# Fitting an antibody Fv to citrate lyase acyl carrier protein

A surface that mixes greasy, polar and charged groups sets a binder two tasks at once: cover the nonpolar patches, and replace the hydrogen bonds that polar groups lose when water is pushed aside. The site considered here, on citrate lyase acyl carrier protein from Bacillota, is such a surface, built mostly from helices and loops.

Target sequence: MELQDKAQAGTIESSDVRVTVEPADDRQIQVDSTVYAQFGEAIEATIEEVLDQLEVDGIKLYADDHGALDCTIRSRVQTAIFRSVKQSEGLPWGTKL

Starting antibody Fv: VH: QVQLQESGPGLVKPSETLSLTCTVSGFSDSSIEIHWVRQAPGKGLEWLGVIISDGITHYNTPFTSRLTISVDTSKNQFSLKLSSVTAADTAVYYCARLSYRHDLHWGQGTLVTVSS VL: EIVLTQSPDFQSVTPKEKVTITCRASQSVLFNLHWYQQKPDQSPKLLIKHASTLESGIPSRFSGSGSGTDFTLTINSLEAEDAATYYCQQMFTPPFTFGQGTKLEIK

Backbone model:
């Protein structure tokens, strides 16, 4: 998929992650996290897995994590990307795994 | 290495409060999440709620008025309290770590029977 | 709340057959759907994570597919030890609900 616009999902509240994405020429991932020292590599791996599954190569992604569950990180990254693609009814859910 | 063990009384009278403890050991990190799941005899799995180490909780909708999940971080002990129980609350209760980035761990479960 | 509906509720199967179990979500969970196996008097065991990723140590005869609202667990060439109850769970948003279960028995 190709990103169209800057988009966001999530919040900066405790146990959430604010994900901002925008189009770029390559993959640029930046993570700030209150638990980075212990989980930073795991958070980055989760983000990379989502990008690989969605076949996204041109993205600048910023994640501002405040101790989100892994499933929350996945959900926010997915949602931010779908918002950037500006898809509506008939989203290509089920076509990329 | 990571171990979860549920404990509490096996029998609770109707209208009383069901109280369970999940003791967690073997974690190498300070960020933990503990889910509670129950299963009535012969029935399916029912997700009750989750707590993370900073005390934030999410409860399944039918339980929001009766369920309290808490943590004592100094003891790595997690508690579940379900008030005003009836026979419908008879179930095996599990605590579990359901992080799909880490090893998944379920406790062995503890049966709680609600009966006079 | 996202309701997960499994089909069938029960299936009697012969060893070596291909078995298909479905899970339908009341709204999209993207690919945040997981499959568990549970045998009598045991805790649930993870089989498939994130719709299609096989958990380490799970036999390759198990596979998962789907995304959005429609998901499938497949067992290619059923073995006798696969007699169990199978559950899907969504982890897209709390509450992290389970399907009602599918019981497989050996004929």
């Amino acid at each position: 998929m190709e990103l169209q616009d800057k988009a966001q999902a999530g919040t900066i509240e405790s146990s959430d992650v604010r994900v901002t994405v925008e189009p770029a020429d390559d993959r640029q991932i930046q993570v700030d996290s209150t638990v980075y020292a212990q989980f930073g590599e795991a958070i980055e791996a989760t983000i990379e897995e989502v990008l690989d599954q969605l076949e996204v190569d041109g993205i600048k992604l910023y994640a501002d994590d405040h101790g989100a569950l892994d499933c929350t990180i996945r959900s926010r990254v997915q949602t931010a990307i779908f918002r950037s693609v500006k898809q509506s009814e008939g989203l290509p859910w089920g076509t990329k795994l | 290495q990571v171990q979860l063990q549920e404990s509490g009384p096996g029998l609770v009278k109707p209208s009383e409060t069901l109280s369970l403890t999940c003791t967690v050991s073997g974690f190498s990190d300070s960020s933990i999440e503990i889910h509670w799941v129950r299963q009535a005899p012969g029935k399916g799995l029912e997700w009750l709620g989750v707590i993370i180490s900073d005390g934030i909780t999410h409860y399944n909708t039918p339980f929001t008025s009766r369920l309290t999940i808490s943590v004592d971080t100094s003891k790595n002990q997690f508690s579940l309290k379900l008030s005003s129980v009836t026979a419908a609350d008879t179930a095996v209760y599990y605590c579990a770590r359901l992080s799909y980035r880490h090893d998944l761990h379920w406790g062995q479960g503890t049966l709680v029977t609600v009966s006079s | 709340e996202i309701v997960l509906t499994q089909s069938p509720d029960f299936q009697s199967v012969t060893p070596k057959e291909k078995v298909t179990i479905t899970c339908r979500a009341s709204q999209s969970v993207l690919f945040n759907l997981h499959w568990y196996q549970q045998k009598p008097d045991q805790s649930p065991k993870l089989l498939i994570k994130h719709a299609s990723t096989l958990e380490s140590g799970i036999p390759s005869r198990f596979s998962g597919s789907g995304s959005g609202t429609d998901f499938t667990l497949t067992i290619n060439s059923l073995e006798a030890e696969d007699a169990a109850t199978y559950y899907c769970q969504q982890m897209f948003t709390p509450p992290f609900t389970f399907g009602q279960g599918t019981k497989l028995e050996i004929k």

All structures and binding outcomes here are computed predictions, not experimental observations. Binder residues are marked VH or VL and numbered sequentially along each chain, not by an antibody scheme. Each mutant is made from, and compared with, the baseline, meaning the best design so far.

## The VH loops and CDR-L3

Problem: Would you expect VH Ile52 to Leu, together with VH Arg101 to Ser, to loosen the binder's hold?

Solution: Yes, the predicted hold loosens. Neither the start nor this mutant of CDR-H2 and CDR-H3 has a reliable placement on the target, so contacts cannot explain the loss. The start remains the baseline.

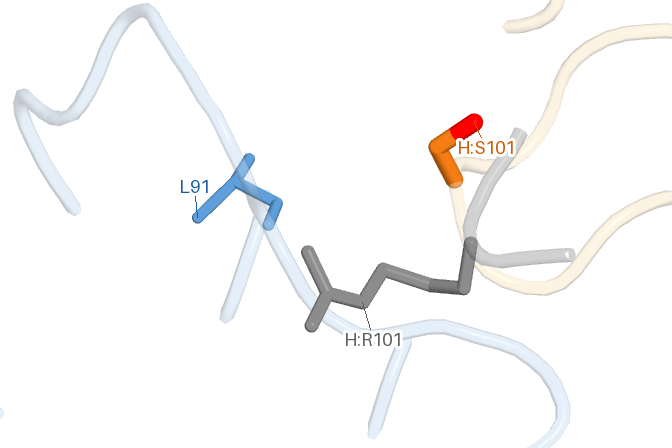
VH Arg101 to Ser near target Leu91, with the old binder overlaid on the new pose; old side chains are gray, new ones orange and target residues blue. The close-ups each come from a single predicted structure, whose polar contacts are dashed; the text goes by what most predictions agree on, which may be fewer bonds.

Problem: Does VH Ser30 to Thr damage the interface?

Solution: No, predicted binding stays about the same. Threonine adds a methyl group in CDR-H1 but makes no consistent contact with the target, which may be why it matters little. The change is not kept.

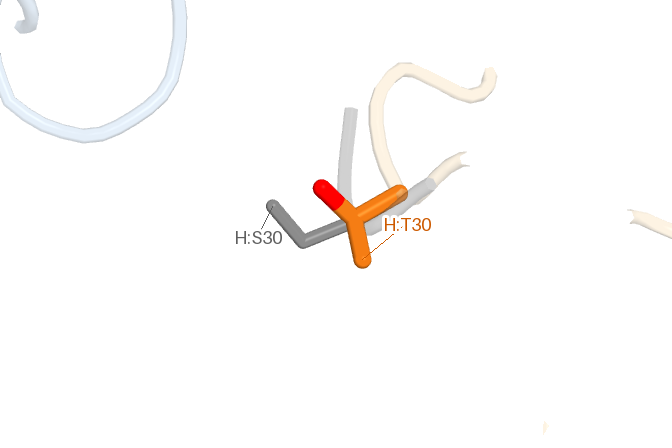
VH Ser30 to Thr, overlaid on the new pose, with no target residue near enough to draw.

Problem: What is the likely effect of VL Phe92 to Arg?

Solution: A predicted loss in binding. An aromatic ring in CDR-L3 gives way to a flexible, positively charged side chain. The pose is uncertain before and after, so no particular contact can be blamed, and the phenylalanine stays.

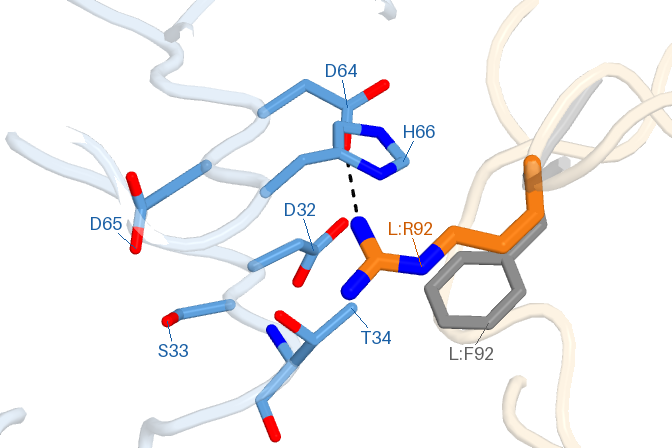
VL Phe92 to Arg, overlaid on the new pose, near target Asp32, Thr34, Asp64 and His66.

Problem: Is VH Arg101 to Ser, on its own, better, worse or a tie?

Solution: Worse, by prediction, and it is dropped. With no dependable pose, contacts offer no reason. The serine could, however, be enough to account for the loss in the earlier double mutant.

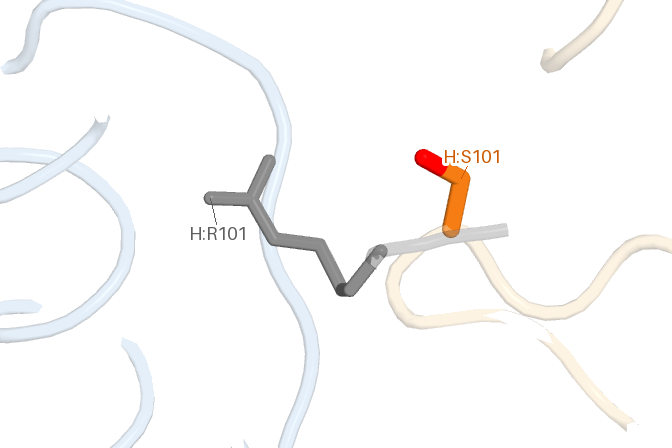
VH Arg101 to Ser, overlaid on the new pose, with no target residue in range.

Problem: Would you expect VL Phe92 to Gln to weaken the hold?

Solution: Yes, the modelled hold weakens, and the baseline stands. The placement is again unresolved. Since both a charged and a neutral polar replacement lose ground, this position may prefer a nonpolar ring.

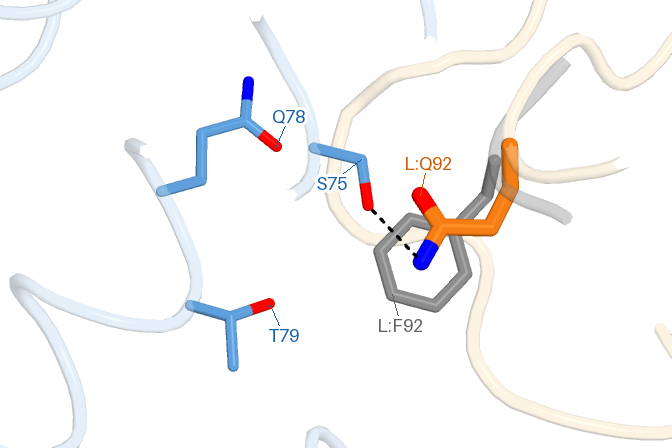
VL Phe92 to Gln beside target Ser75, Gln78 and Thr79.

Problem: Does VH His102 to Leu harm the interface?

Solution: Yes, binding is predicted to suffer, so the histidine is retained. Leucine replaces a polar ring in CDR-H3 with branched hydrocarbon, but neither version docks clearly enough to show why that matters.

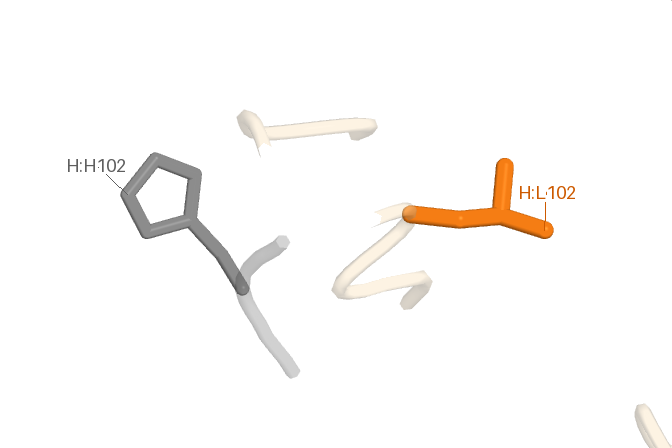
VH His102 to Leu, overlaid on the new pose, with no target residue nearby.

## The CDR3 loops and the target's helices

Problem: What is VH Arg101 to Gln likely to do?

Solution: It brings a large predicted gain and becomes the baseline. Where the start has no settled pose, this mutant has a defined one. The glutamine hydrogen-bonds to the backbone of target Ala42 and to target Thr46, and rests against target Glu49, while its own backbone bonds to target Asp70.

An amide can both donate and accept hydrogen bonds. Glutamine plausibly has the reach to use that ability here, whereas serine is too short and arginine too long or ill-matched in its bonding.

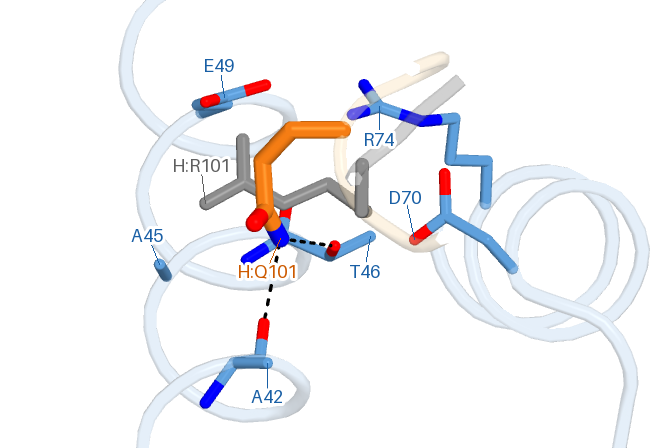
VH Arg101 to Gln among target Ala42, Thr46, Glu49 and Asp70.

Problem: Which tag fits VH Tyr100 to Pro: better, worse or tie?

Solution: Worse, by a wide predicted margin. In the baseline, this CDR-H3 tyrosine lies against target Phe39, Ala42, Ile43 and Asp70; with proline, the binder has no reliable pose. Proline probably cannot cover that largely nonpolar patch, and its constrained backbone may also distort the loop next to VH Gln101. The tyrosine stays.

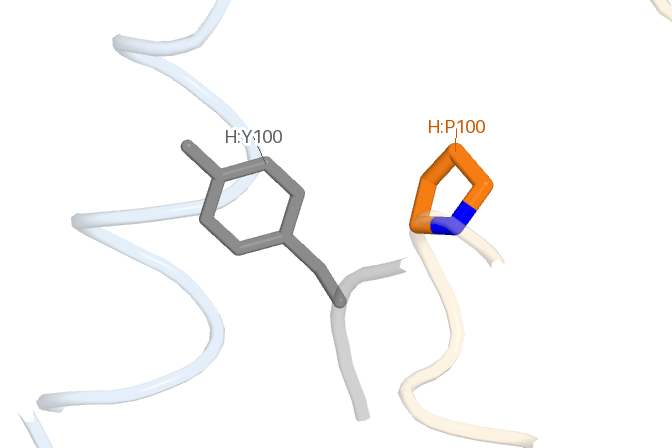
VH Tyr100 to Pro, overlaid on the new pose, with no target residue close enough to show.

Problem: Would you expect VL Met91 to Phe to loosen the grip?

Solution: Yes, the computed grip loosens greatly, and the mutant is set aside. The CDR-L3 methionine sits against target Cys71, while the phenylalanine version cannot be placed with confidence. Both residues are hydrophobic, so shape is the likelier issue: a flexible chain can fit where a rigid ring cannot.

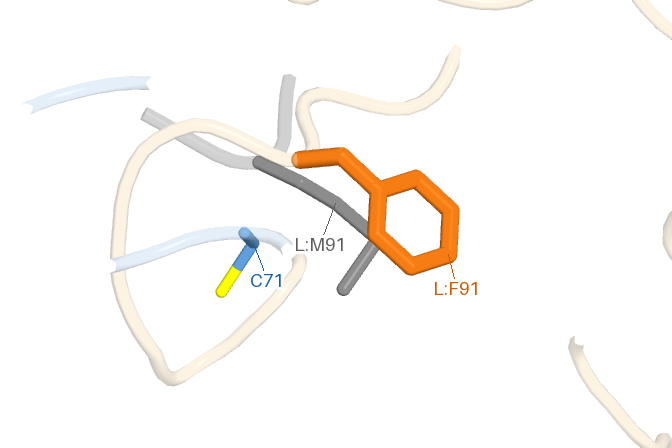
VL Met91 to Phe beside target Cys71.

## Around target Phe39 and Leu69

Problem: Does pairing VH Ser31 to Tyr with VH Asp54 to Val damage the interface?

Solution: No, predicted binding benefits, and both changes enter the baseline. VH residue 31, in CDR-H1, touches target Phe39 before and after, though tyrosine may offer that ring a broader surface. VH residue 54, in CDR-H2, loses a negative charge but has no persistent target contact in either form. Because the changes arrive together, neither can take the credit alone.

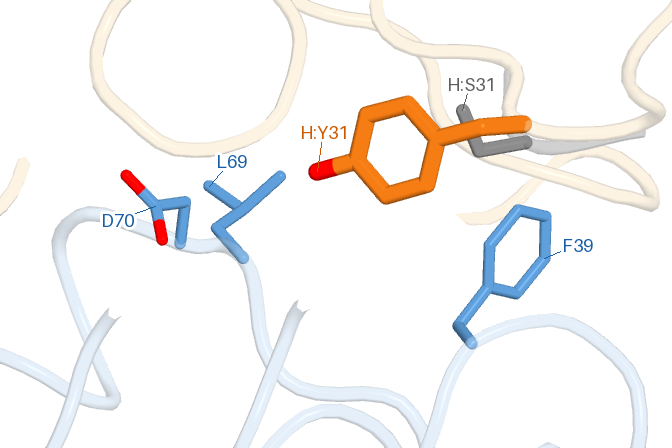
VH Ser31 to Tyr with target Phe39, Leu69 and Asp70.

Problem: What is the likely effect of VH Tyr31 to Trp plus VL Ser52 to Arg?

Solution: A large predicted loss, so neither is kept. In the baseline, the tyrosine leans on target Phe39, and the CDR-L2 serine only grazes target Gln53 and Leu97. The mutant has no trustworthy pose. Both replacements are bulkier and one adds charge, so either could upset the fit.

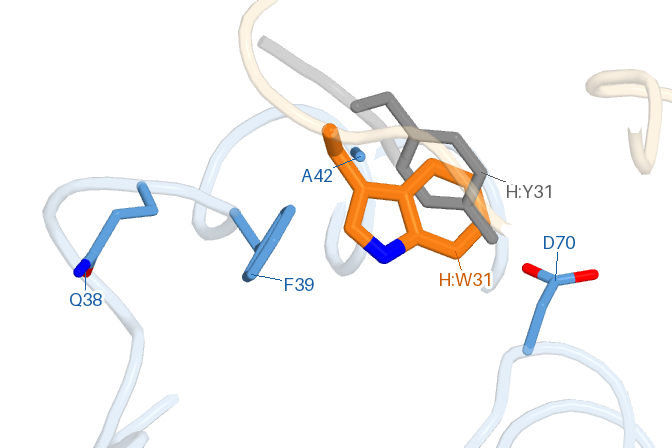
VH Tyr31 to Trp, overlaid on the new pose, with target Gln38, Phe39, Ala42 and Asp70.

Problem: Is VH Gln101 to Ser better, worse or a tie?

Solution: Far worse in the prediction, and glutamine stays. This position's hydrogen bonds to target Ala42, Thr46 and Asp70 disappear, and serine finds no steady partner.

The pose also shifts. VH Tyr100 leaves target Phe39 and Ala42, and VH Ile52 leaves target Leu69. In exchange, VH Ser30 bonds to the backbone of target Gln38, VH Tyr31 meets target Asp70, and VH Val50 meets target Leu69. These contacts evidently do not compensate, suggesting that the glutamine helps hold the wider interface in register.

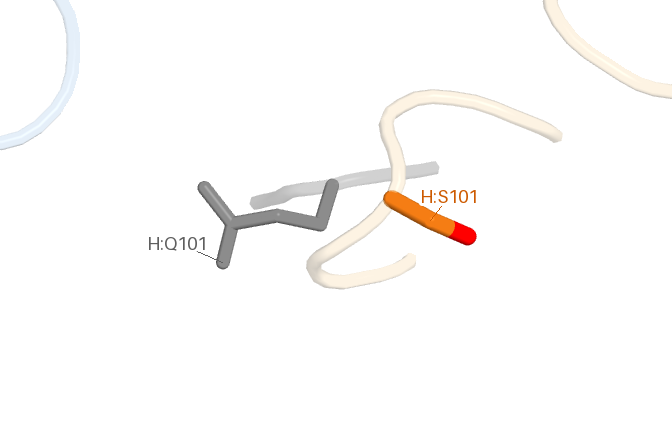
VH Gln101 to Ser, overlaid on the new pose, with no target residue within drawing range.

Problem: Would you expect VH Ile52 to Leu, by itself, to loosen the hold?

Solution: No, the predicted hold tightens, and leucine joins the baseline. Both isomers pack against target Leu69, so the contact partner does not explain the gain; branching farther from the backbone may simply fit better. This same change appeared in the losing mutant with VH Arg101 to Ser, a reminder that a pair's outcome need not apply to each member or in another background.

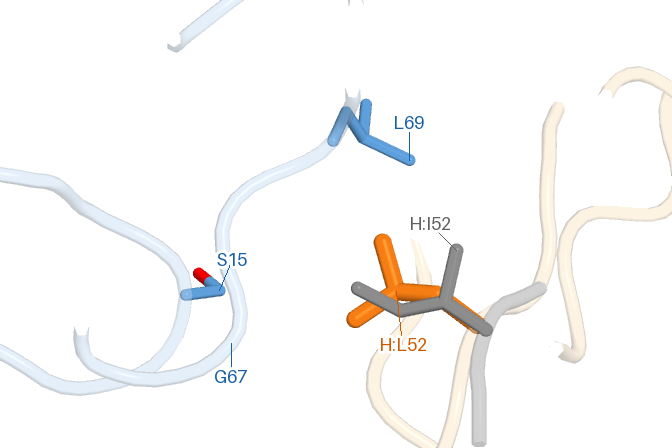
VH Ile52 to Leu with target Ser15, Gly67 and Leu69.

## CDR-L1 and target Phe82

Problem: Does VH Gln101 to Tyr, combined with VL Leu30 to Ala, hurt the interface?

Solution: Yes, modelled binding suffers badly, and both are discarded. The baseline glutamine bonds to target Ala42, Thr46 and Asp70, while the CDR-L1 leucine nestles against target Gln78, Phe82 and Thr95. The mutant has no clear placement. Tyrosine may be too bulky for the amide's site, and alanine too small to replace leucine, but their effects cannot be separated.

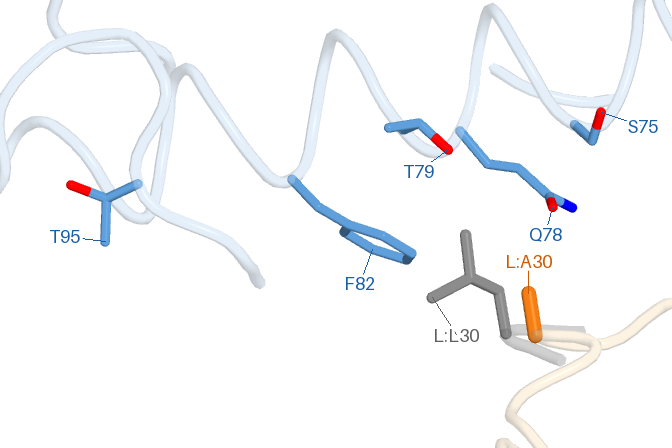
VL Leu30 to Ala near target Ser75, Gln78, Thr79, Phe82 and Thr95.

Problem: What is VL Phe31 to Ser likely to do?

Solution: It causes a large predicted loss, leaving the baseline unchanged. The phenylalanine covers target Gln53, Leu54 and Phe82. Serine instead touches target Leu97 and hydrogen-bonds with its backbone. Elsewhere, VH Tyr100 loses contact with target Asp70, and VL Leu30 with target Thr95. The new hydrogen bonds, made to the probably mobile end of the target chain, seem a poor trade for aromatic packing.

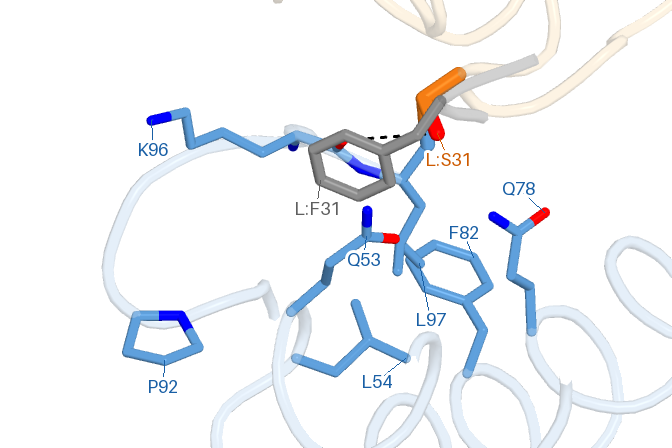
VL Phe31 to Ser with target Gln53, Leu54, Phe82 and Leu97.

## The whole interface

The best design carries VH Ser31 to Tyr, VH Ile52 to Leu, VH Asp54 to Val and VH Arg101 to Gln, with VL unchanged. It is predicted to bind far better than the start, and its modelled interface is confident.

Final sequence: VH: QVQLQESGPGLVKPSETLSLTCTVSGFSDSYIEIHWVRQAPGKGLEWLGVILSVGITHYNTPFTSRLTISVDTSKNQFSLKLSSVTAADTAVYYCARLSYQHDLHWGQGTLVTVSS VL: EIVLTQSPDFQSVTPKEKVTITCRASQSVLFNLHWYQQKPDQSPKLLIKHASTLESGIPSRFSGSGSGTDFTLTINSLEAEDAATYYCQQMFTPPFTFGQGTKLEIK

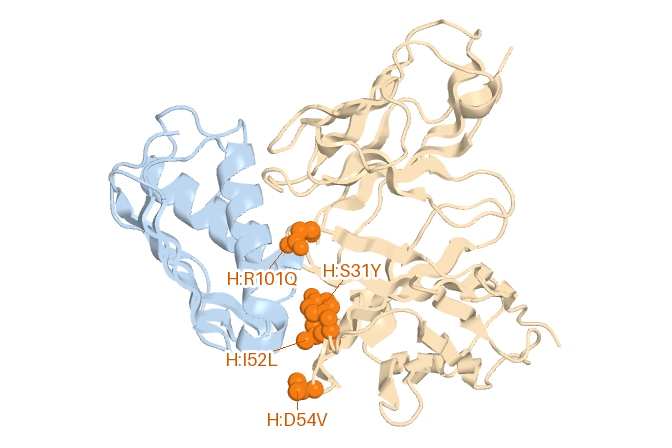
The final complex, with the target pale blue, the binder pale orange and side chains that differ from the start as orange spheres.

The predictions favor a polar anchor surrounded by well-fitted packing. The anchor is glutamine at VH 101, bonded to target Ala42 and Thr46, while its backbone and that of VH His102 engage target Asp70.

Around it, they favor aromatic rings on the nonpolar patches: VH Tyr100 over target Phe39 and Ile43, and VL Phe31 over target Leu54 and Phe82. VL Phe92, against target Ser75, also outperforms its polar replacements. Leucine at VH 52 suits target Leu69, and flexible methionine at VL 91 suits target Cys71. VH Tyr31, which in the final model touches target Phe39 and bonds to the backbone of target Asp70, is supported only by paired changes, as is VL Leu30.

They disfavor serine or arginine at the anchor, proline at VH 100, leucine at VH 102, phenylalanine at VL 91, and trading the rings at VL 31 or VL 92 for polar side chains.